Scientist: One isoleucine on a target helix has both antibody chains gathered around it. The target is a DUF6455 family protein from Sedimentitalea: MGIFSNLYKSTDLVNGMADRLCVGMSEFISQNPERYAPLLRTMAIKCTGCSAQADCHRLQGRSMHLDKAPMYCVNKTTLDALRQR

The starting antibody Fv, numbered sequentially along each chain, is: VH: DVQLQESGPSLVKPSQTLSLTCSVTGDSVRRRVWSWIRKFPGNRLEYMGYVLPSGQAGYNPSLKSRISITRDTSKNQYYLDLNSVTTEDTATYYCANYELEYWGQGTLVTVSA VL: DIVLTQSPATLSVTPGNSVSLSCRASQSILINLHWYQQKSHESPRLLIKYSSERESGIPSRFRGRGRGTRFRLSINSVETEDFGMYFCQQDLQELPTFGGGTKLEIK

Modelled complex:
């Protein structure tokens, strides 16, 4: 658990947000892993440096569905673009 | 306001290690992902790599055998080491955050015998 | 690898006129395309992120558009301080790549 916990936690946050937005990240990755696995990794890297991780975690804990990503989400624009594909 | 400043030697001999420091003010090196980028003569930009808040780094595959990016959170600094340099490594080196929003002023490093 | 191709390499313009700079990606990068300005002896300056979102403090004469593989940066009524290099950059892949640049110079 040691040296990967921050990137691991951030990947969970990104997948959790995508799930609540009905963005099918696992389906995107399964259809084109060469494109979407690096995108997920980029979003996770951005999330490791985000000051709002605690706010994101609390929001995910109280809501199973979101109509839009919160304004503080560093990945909001990318997730919105994925929804509109 | 986040500010970054590169420091280090301006001249390095071939086969030596190029070592640069980025000093960060207005934010914590521990809290963000930080990057090194270089610009070659002729205006070609190359992303070199990053360091995460965990201390893990990721590198451009073209440099992976020669590059190391590390940090010292107590000094609020992060570092570039590029081993075994050649004249092809002559460039202006920049530090920046991962999103490339805040850039240092750049430091020209010349590799010459 | 995602290659970004910018055109034209050089664009000569009289101040007051408008220009459009092109960036083409070798494969779709969604809207993950960002624009930078670099003047002589300065660091790159982020102008536009995610194809069309102006960075804080960037004049409204700079406008970005595009998605997929074709992106453009427009500068309405070019001012003397706008001359310099313009780069596009993508971050769909884990490590970003840059276009070769367009030099905007006085005619």
């Amino acid at each position: 658990m040691g040296i990967f916990s921050n990137l691991y936690k951030s990947t969970d946050l990104v997948n959790g947000m995508a799930d609540r937005l009905c963005v099918g990240m696992s389906e995107f990755i399964s259809q084109n892993p060469e494109r979407y696995a690096p995108l997920l990794r980029t979003m996770a890297i951005k999330c490791t440096g985000c000051s709002a991780q605690a706010d994101c975690h609390r929001l995910q804990g109280r809501s199973m569905h979101l109509d839009k990503a919160p304004m503080y989400c560093v990945n909001k624009t990318t997730l919105d673009a994925l929804r509109q594909r | 306001d986040v500010q970054l400043q590169e420091s280090g030697p301006s001249l390095v001999k071939p086969s030596q290690t190029l070592s640069l420091t980025c000093s960060v003010t207005g934010d914590s090196v521990r809290r963000r992902v930080w990057s090194w980028i270089r610009k070659f003569p002729g205006n070609r930009l190359e992303y070199m790599g990053y360091v995460l808040p965990s201390g893990q780094a990721g590198y451009n595959p073209s440099l992976k055998s020669r590059i190391s990016i590390t940090r010292d959170t107590s000094k609020n600094q992060y570092y570039l080491d590029l081993n075994s340099v050649t004249t092809e490594d002559t460039a202006t080196y920049y530090c920046a955050n991962y999103e490339l929003e805040y850039w240092g002023q750049g430091t020209l490093v010349t590799v010459s015998a | 690898d995602i290659v970004l191709t910018q055109s034209p390499a050089t664009l000569s313009v009289t101040p007051g006129n408008s220009v459009s700079l092109s960036c083409r990606a070798s494969q779709s990068i969604l809207i993950n395309l960002h624009w930078y300005q670099q003047k002589s002896h300065e660091s790159p300056r982020l102008l536009i992120k995610y194809s069309s979102e102006r960075e804080s403090g960037i004049p409204s004469r700079f406008r970005g558009r595009g998605r997929g593989t074709r992106f453009r940066l427009s500068i309405n009524s070019v001012e003397t301080e706008d001359f310099g290099m313009y780069f596009c950059q993508q971050d769909l892949q884990e490590l970003p790549t840059f276009g070769g640049g367009t030099k905007l110079e006085i005619k």

Colleague: That is target Ile45, beside Lys46. Every structure and binding effect here is computed, not measured. Each design is compared with the best so far, the reference.

Scientist: Heavy-chain Tyr98 rests against both residues, and light-chain Gln93 has a backbone hydrogen bond to target Thr42. Can Y98F with Q93E out-bind the starting design?

Colleague: Yes, it is predicted to, and it becomes the reference. Phe98 keeps the packing, while Glu93 trades that bond for contact with target Pro38. Losing the hydroxyl may suit this greasy spot, but neither mutation can be credited alone.

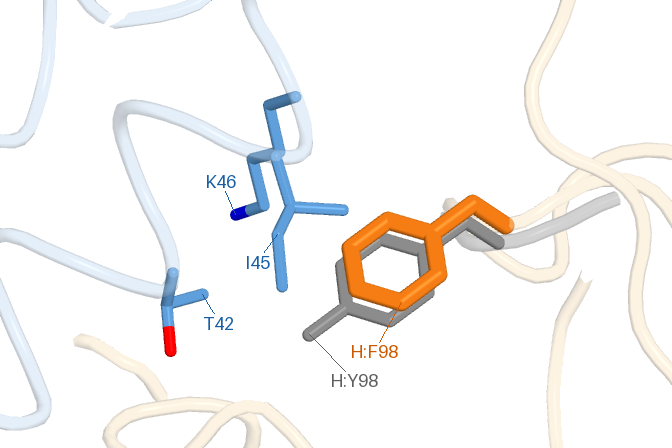
Heavy-chain Y98F by target Thr42, Ile45 and Lys46, with the old side chain gray, the new one orange and target residues blue. Dashes in these pictures mark polar contacts in a single prediction; the text follows the consensus of the predictions, so the two can differ.

Scientist: Light-chain Asp91 forms a salt bridge with target Lys46. If D91S were built, would it beat the reference?

Colleague: Most likely, yes, so it carries forward. Ser91 only grazes target Thr42; light-chain Leu92 gains target Arg35, and Glu93 loses its packing. Perhaps burying the aspartate cost more than the bridge repaid.

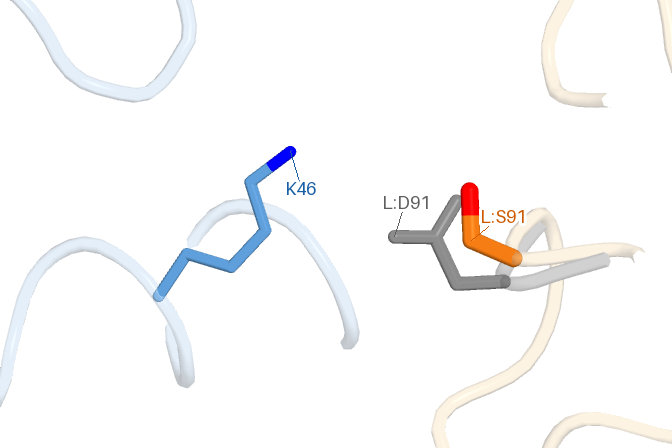
Light-chain D91S by target Lys46.

Scientist: Heavy-chain Arg31 brushes target Thr48 and Gly49. How does R31K rank against the reference?

Colleague: They look equivalent in the predictions, so the reference stays. Lysine keeps the charge and the same faint contacts.

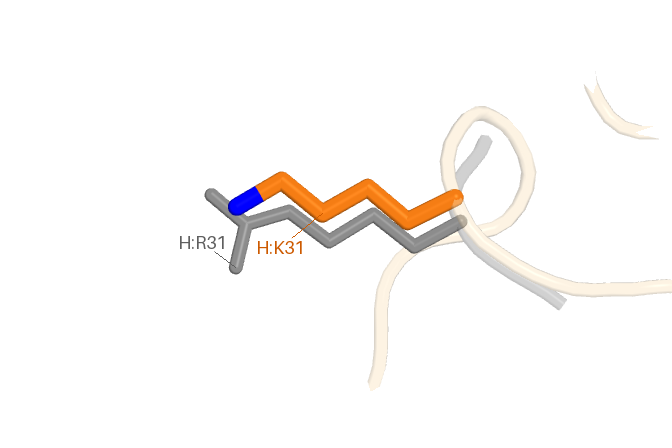
Heavy-chain R31K, with no target residue close enough to draw.

Scientist: Light-chain Leu30 lies against target Arg35, and light-chain Asn32 hydrogen-bonds to target Thr78. What happens to affinity with L30I and N32Q?

Colleague: Predicted affinity rises, and this becomes the reference. Ile30 adds target Tyr36, while the longer Gln32 keeps its bond and reaches target Leu39. Heavy-chain Phe98 and Glu99 also gain target Thr42 and Lys46, respectively. Together, the mutations seem to make a snugger fit.

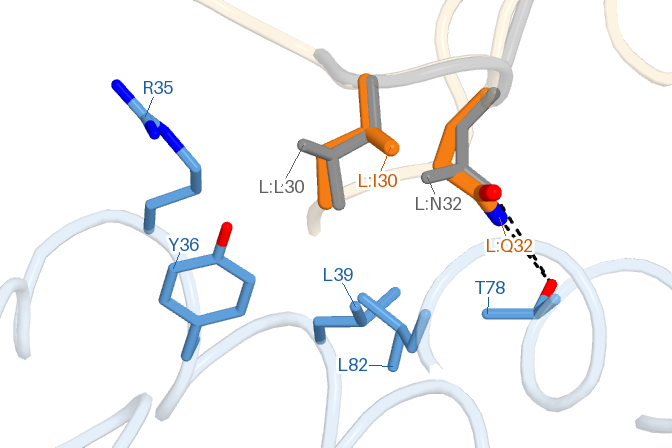
Light-chain L30I and N32Q by target Arg35, Tyr36, Leu39, Thr78 and Leu82.

Scientist: Heavy-chain Arg30 skims target Met1, and heavy-chain Phe98 covers target Thr42, Ile45 and Lys46. Can R30G with F98N out-bind the reference?

Colleague: No, it is predicted to fall far short. Gly30 has no steady contact, Asn98 hardly reaches the target, and heavy-chain Leu52 leaves target Ile45. A small polar amide probably cannot replace the ring, though glycine may contribute to the loss.

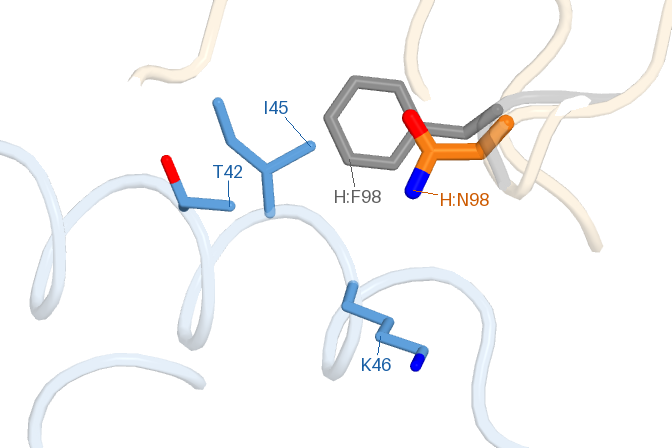
Heavy-chain F98N by target Thr42, Ile45 and Lys46.

Scientist: Heavy-chain Tyr50 and light-chain Glu94 both touch target Ile45; Glu94 also has a salt bridge to target Arg41 and a backbone bond to Thr42. Would a design with Y50I and E94W beat the reference?

Colleague: Probably not; they'd be even. Both new residues meet target Phe4, and Trp94 keeps Ile45 and the backbone bond. That may offset losing the bridge and the Ile45 contacts of heavy-chain positions 50 and 52.

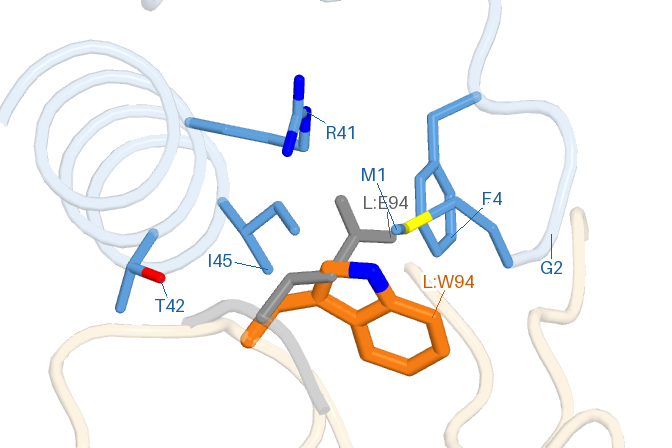
Light-chain E94W by target Phe4, Arg41, Thr42 and Ile45.

Scientist: Heavy-chain Arg31 now grazes target Met1, Thr48 and Gly49. Which binds more strongly, R31T or the reference?

Colleague: Neither, by prediction. Threonine grazes the same residues, so the charge seems dispensable.

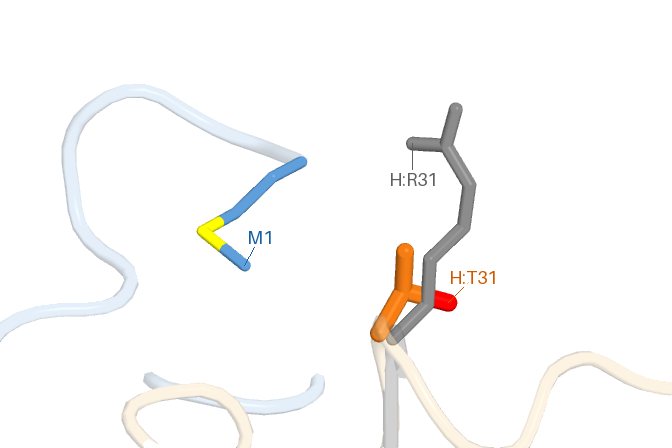
Heavy-chain R31T by target Met1.

Scientist: Light-chain Ile30 sits against target Arg35 and Tyr36. What does I30W do to affinity?

Colleague: Computed affinity falls. Trp30 lies instead against target Leu39, Thr78, Ala81 and Leu82, and light-chain Ser28 swaps packing on Arg35 for a hydrogen bond. Heavy-chain Leu52 loses target Ile45, and Phe98 loses Thr42, suggesting that the bulk disturbs the central fit.

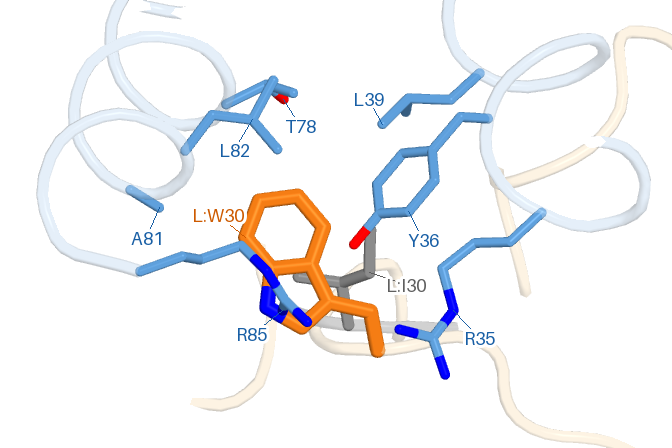
Light-chain I30W by target Arg35, Tyr36, Leu39, Thr78, Ala81 and Leu82.

Scientist: Heavy-chain Phe98 spans target Thr42, Ile45 and Lys46, and light-chain Ser28 touches target Arg35. Can F98L with S28F out-bind the reference?

Colleague: No, the prediction is a tie. Leu98 holds Ile45 and Lys46, and Phe28 lies along Arg35. Heavy-chain Val33 and Leu52 lose Ile45, and light-chain Ile30 loses Arg35. Leucine may be a big enough hydrophobe, unless Phe28 is compensating.

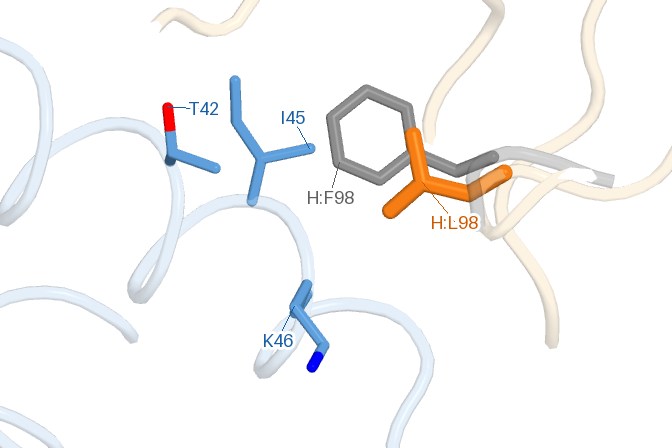
Heavy-chain F98L by target Thr42, Ile45 and Lys46.

Scientist: Heavy-chain Arg30 skims target Met1, while light-chain Ser28 meets target Arg35. Assuming R30K with S28N were built, would it beat the reference?

Colleague: Probably not; expect a draw. Lys30 settles against Met1 and Asn28 keeps Arg35, modest changes that apparently matter little.

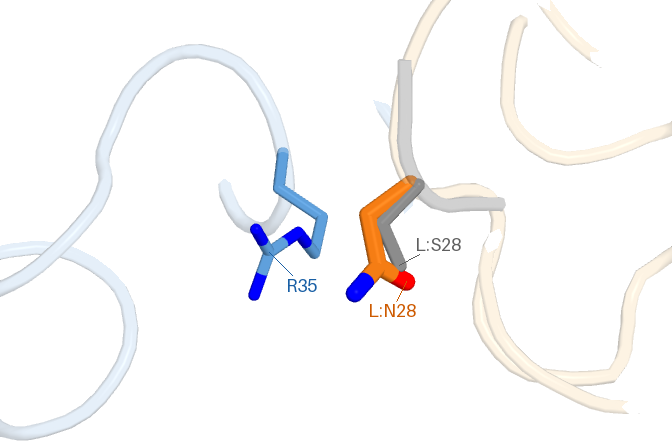
Light-chain S28N by target Arg35.

Scientist: Rank heavy-chain R31Q against the reference, where arginine lightly touches target Met1, Thr48 and Gly49.

Colleague: Their modelled binding is about equal. Gln31 brushes only Thr48 and Gly49, again suggesting an undemanding position.

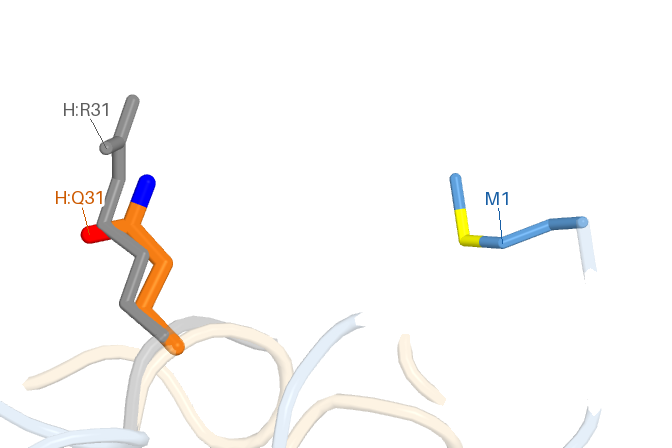
Heavy-chain R31Q by target Met1.

Scientist: Light-chain Leu92 packs against target Arg35 and Leu39, with a backbone bond to Thr42. Light-chain Glu93 grazes target Pro38 and Thr42. What happens with L92Y and E93Q?

Colleague: Predicted affinity falls steeply, and the antibody shifts position. Tyr92 meets target Thr11 and Leu40 and hydrogen-bonds to Asn15, while Gln93 skims Lys9, Thr11 and Arg41. Heavy-chain Phe98 and Glu99 and light-chain Ser28 lose contacts. The starting design accommodates Gln93, so I suspect tyrosine is too bulky.

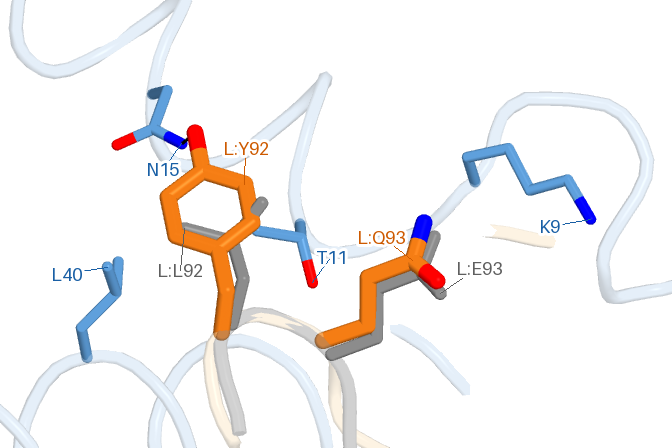
Light-chain L92Y and E93Q by target Lys9, Thr11, Asn15 and Leu40, with the old binder laid onto the new pose.

Scientist: Heavy-chain Phe98 covers target Thr42, Ile45 and Lys46; light-chain Ile31 rests on target Thr77 and Ala81. Can F98E with I31Y out-bind the reference?

Colleague: No, it is predicted to be far weaker. No reliable binding arrangement emerges, so contacts cannot explain it. Charge against Ile45 or crowding by tyrosine could be responsible.

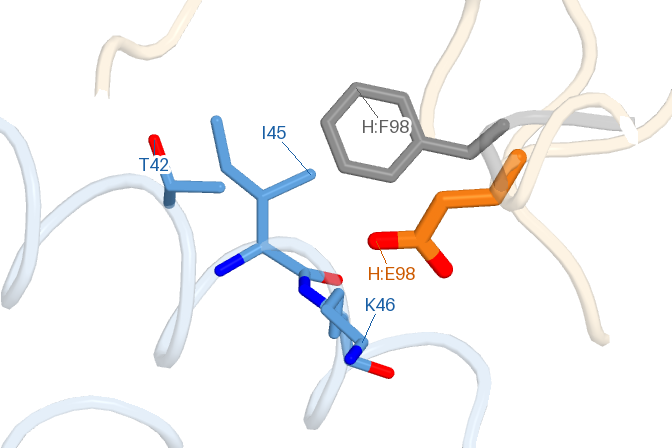
Heavy-chain F98E by target Thr42, Ile45 and Lys46, with the variant laid onto the earlier design's pose.

Scientist: Take heavy-chain Arg30, just reaching target Met1, and Phe98 on that same patch. Would R30Y with F98V beat the reference?

Colleague: Probably not; it would fall short. Tyr30 finds no lasting contact, Val98 only grazes target Ile45, and heavy-chain Arg32 loses its hydrogen bond to the backbone of target Gly49. Valine is hydrophobic but likely too short.

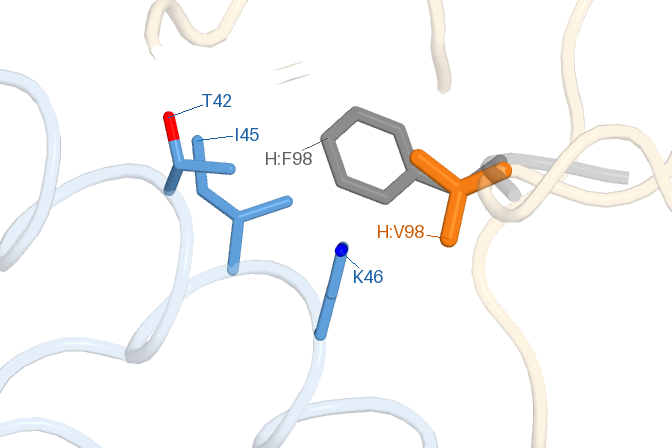
Heavy-chain F98V by target Thr42, Ile45 and Lys46.

Scientist: Heavy-chain Arg31 brushes target Met1, Thr48 and Gly49, and light-chain Glu93 brushes target Pro38 and Thr42. How does R31K with E93D rank?

Colleague: It looks even with the reference in predicted binding. Both mutations preserve charge, and both residues stay marginal.

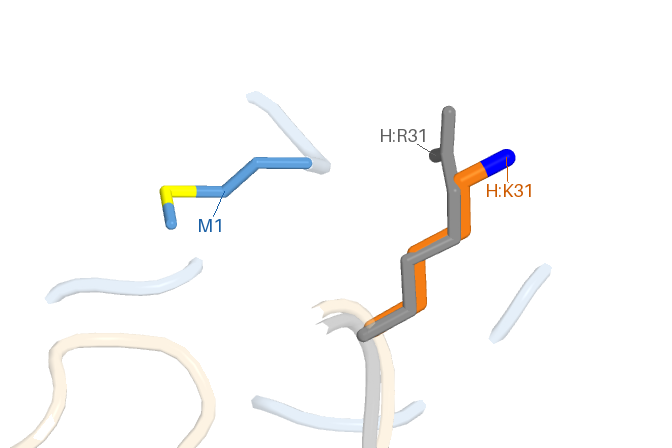
Heavy-chain R31K by target Met1.

Scientist: Heavy-chain Val33 touches target Ile45, and light-chain Ile30 touches target Arg35 and Tyr36. What happens to affinity with V33T and I30V?

Colleague: It is predicted to fall. Thr33 keeps Ile45 and hydrogen-bonds to target Thr48, and heavy-chain Arg32 gains packing on Gly49, but Val30 hardly reaches its neighbors. Lost reach or added polarity beside Ile45 may outweigh those gains.

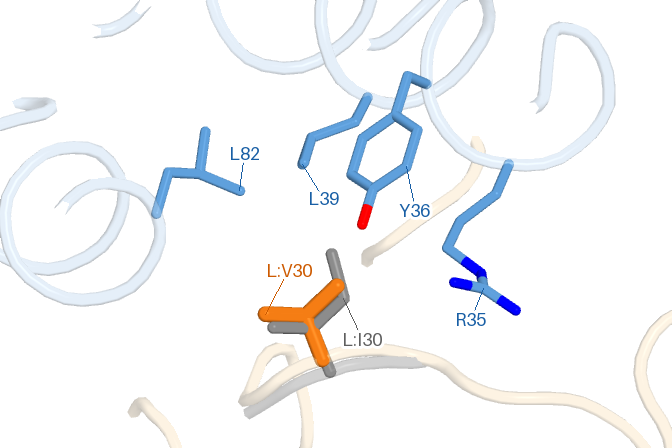
Light-chain I30V by target Arg35, Tyr36, Leu39 and Leu82.

Scientist: Heavy-chain Leu52 leans on target Ile45, with light-chain Ile30 still on target Arg35 and Tyr36. Can L52F with I30L out-bind the reference?

Colleague: No, it falls short in the predictions. Leu30 keeps both contacts, Phe52 adds target Ile3, and heavy-chain Gln56 gains Phe4. But heavy-chain Arg32, Tyr50 and Pro53 lose target Gly49, Ile45 and Thr48, respectively. The ring may displace its neighbors, though the mutations are not separated.

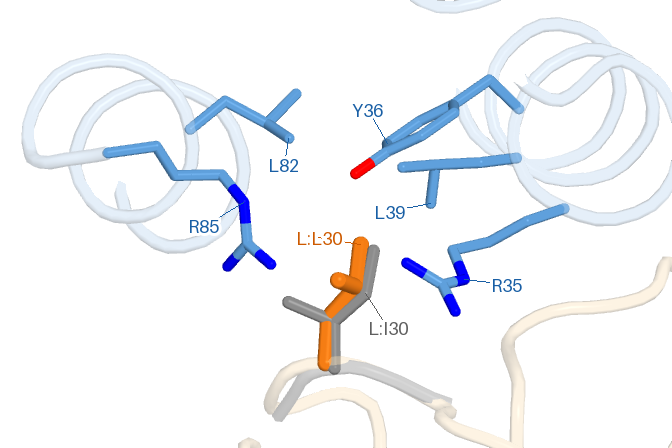
Light-chain I30L by target Arg35, Tyr36, Leu39, Leu82 and Arg85.

Scientist: Which design is best overall?

Colleague: The one with heavy-chain Y98F and light-chain L30I, N32Q, D91S and Q93E. It has a confidently modelled interface and is predicted to bind far better than the start: VH: DVQLQESGPSLVKPSQTLSLTCSVTGDSVRRRVWSWIRKFPGNRLEYMGYVLPSGQAGYNPSLKSRISITRDTSKNQYYLDLNSVTTEDTATYYCANFELEYWGQGTLVTVSA VL: DIVLTQSPATLSVTPGNSVSLSCRASQSIIIQLHWYQQKSHESPRLLIKYSSERESGIPSRFRGRGRGTRFRLSINSVETEDFGMYFCQQSLEELPTFGGGTKLEIK

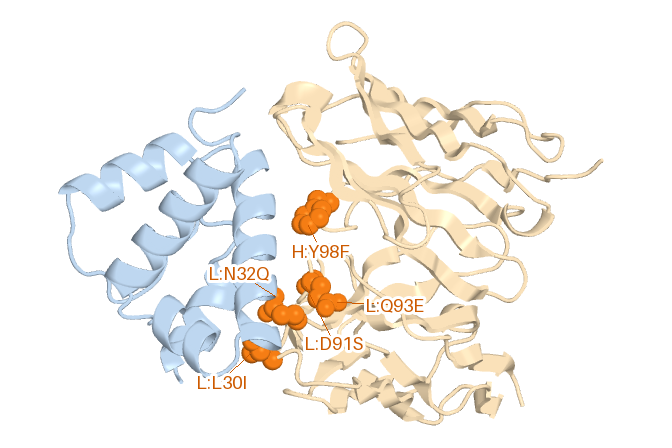
The final complex, with the target pale blue, the binder pale orange and side chains that differ from the start as orange spheres.

Scientist: So what does this target want from a binder?

Colleague: The predictions favor hydrophobic cover for target Ile45, supplied by heavy-chain Val33, Tyr50, Leu52 and a sizable nonpolar residue at 98, phenylalanine or perhaps leucine. Around target Arg35, Tyr36 and Leu39, they favor medium aliphatic side chains, light-chain Ile30 and Leu92, alongside Gln32 bonding to target Thr78. Light-chain Ile31 covers target Thr77 and Ala81.

Near target Lys46, light-chain Tyr50 supplies a hydrogen bond, and serine is favored over aspartate at light-chain 91. Light-chain Glu94 pairs with target Arg41 but appears replaceable, as do heavy-chain Arg31 and light-chain Ser28.

The predictions argue against tryptophan at light-chain 30. Less certainly, since these came in pairs, they discourage short or polar residues at heavy-chain 98, valine at light-chain 30, and rings at light-chain 31 and 92 or heavy-chain 52.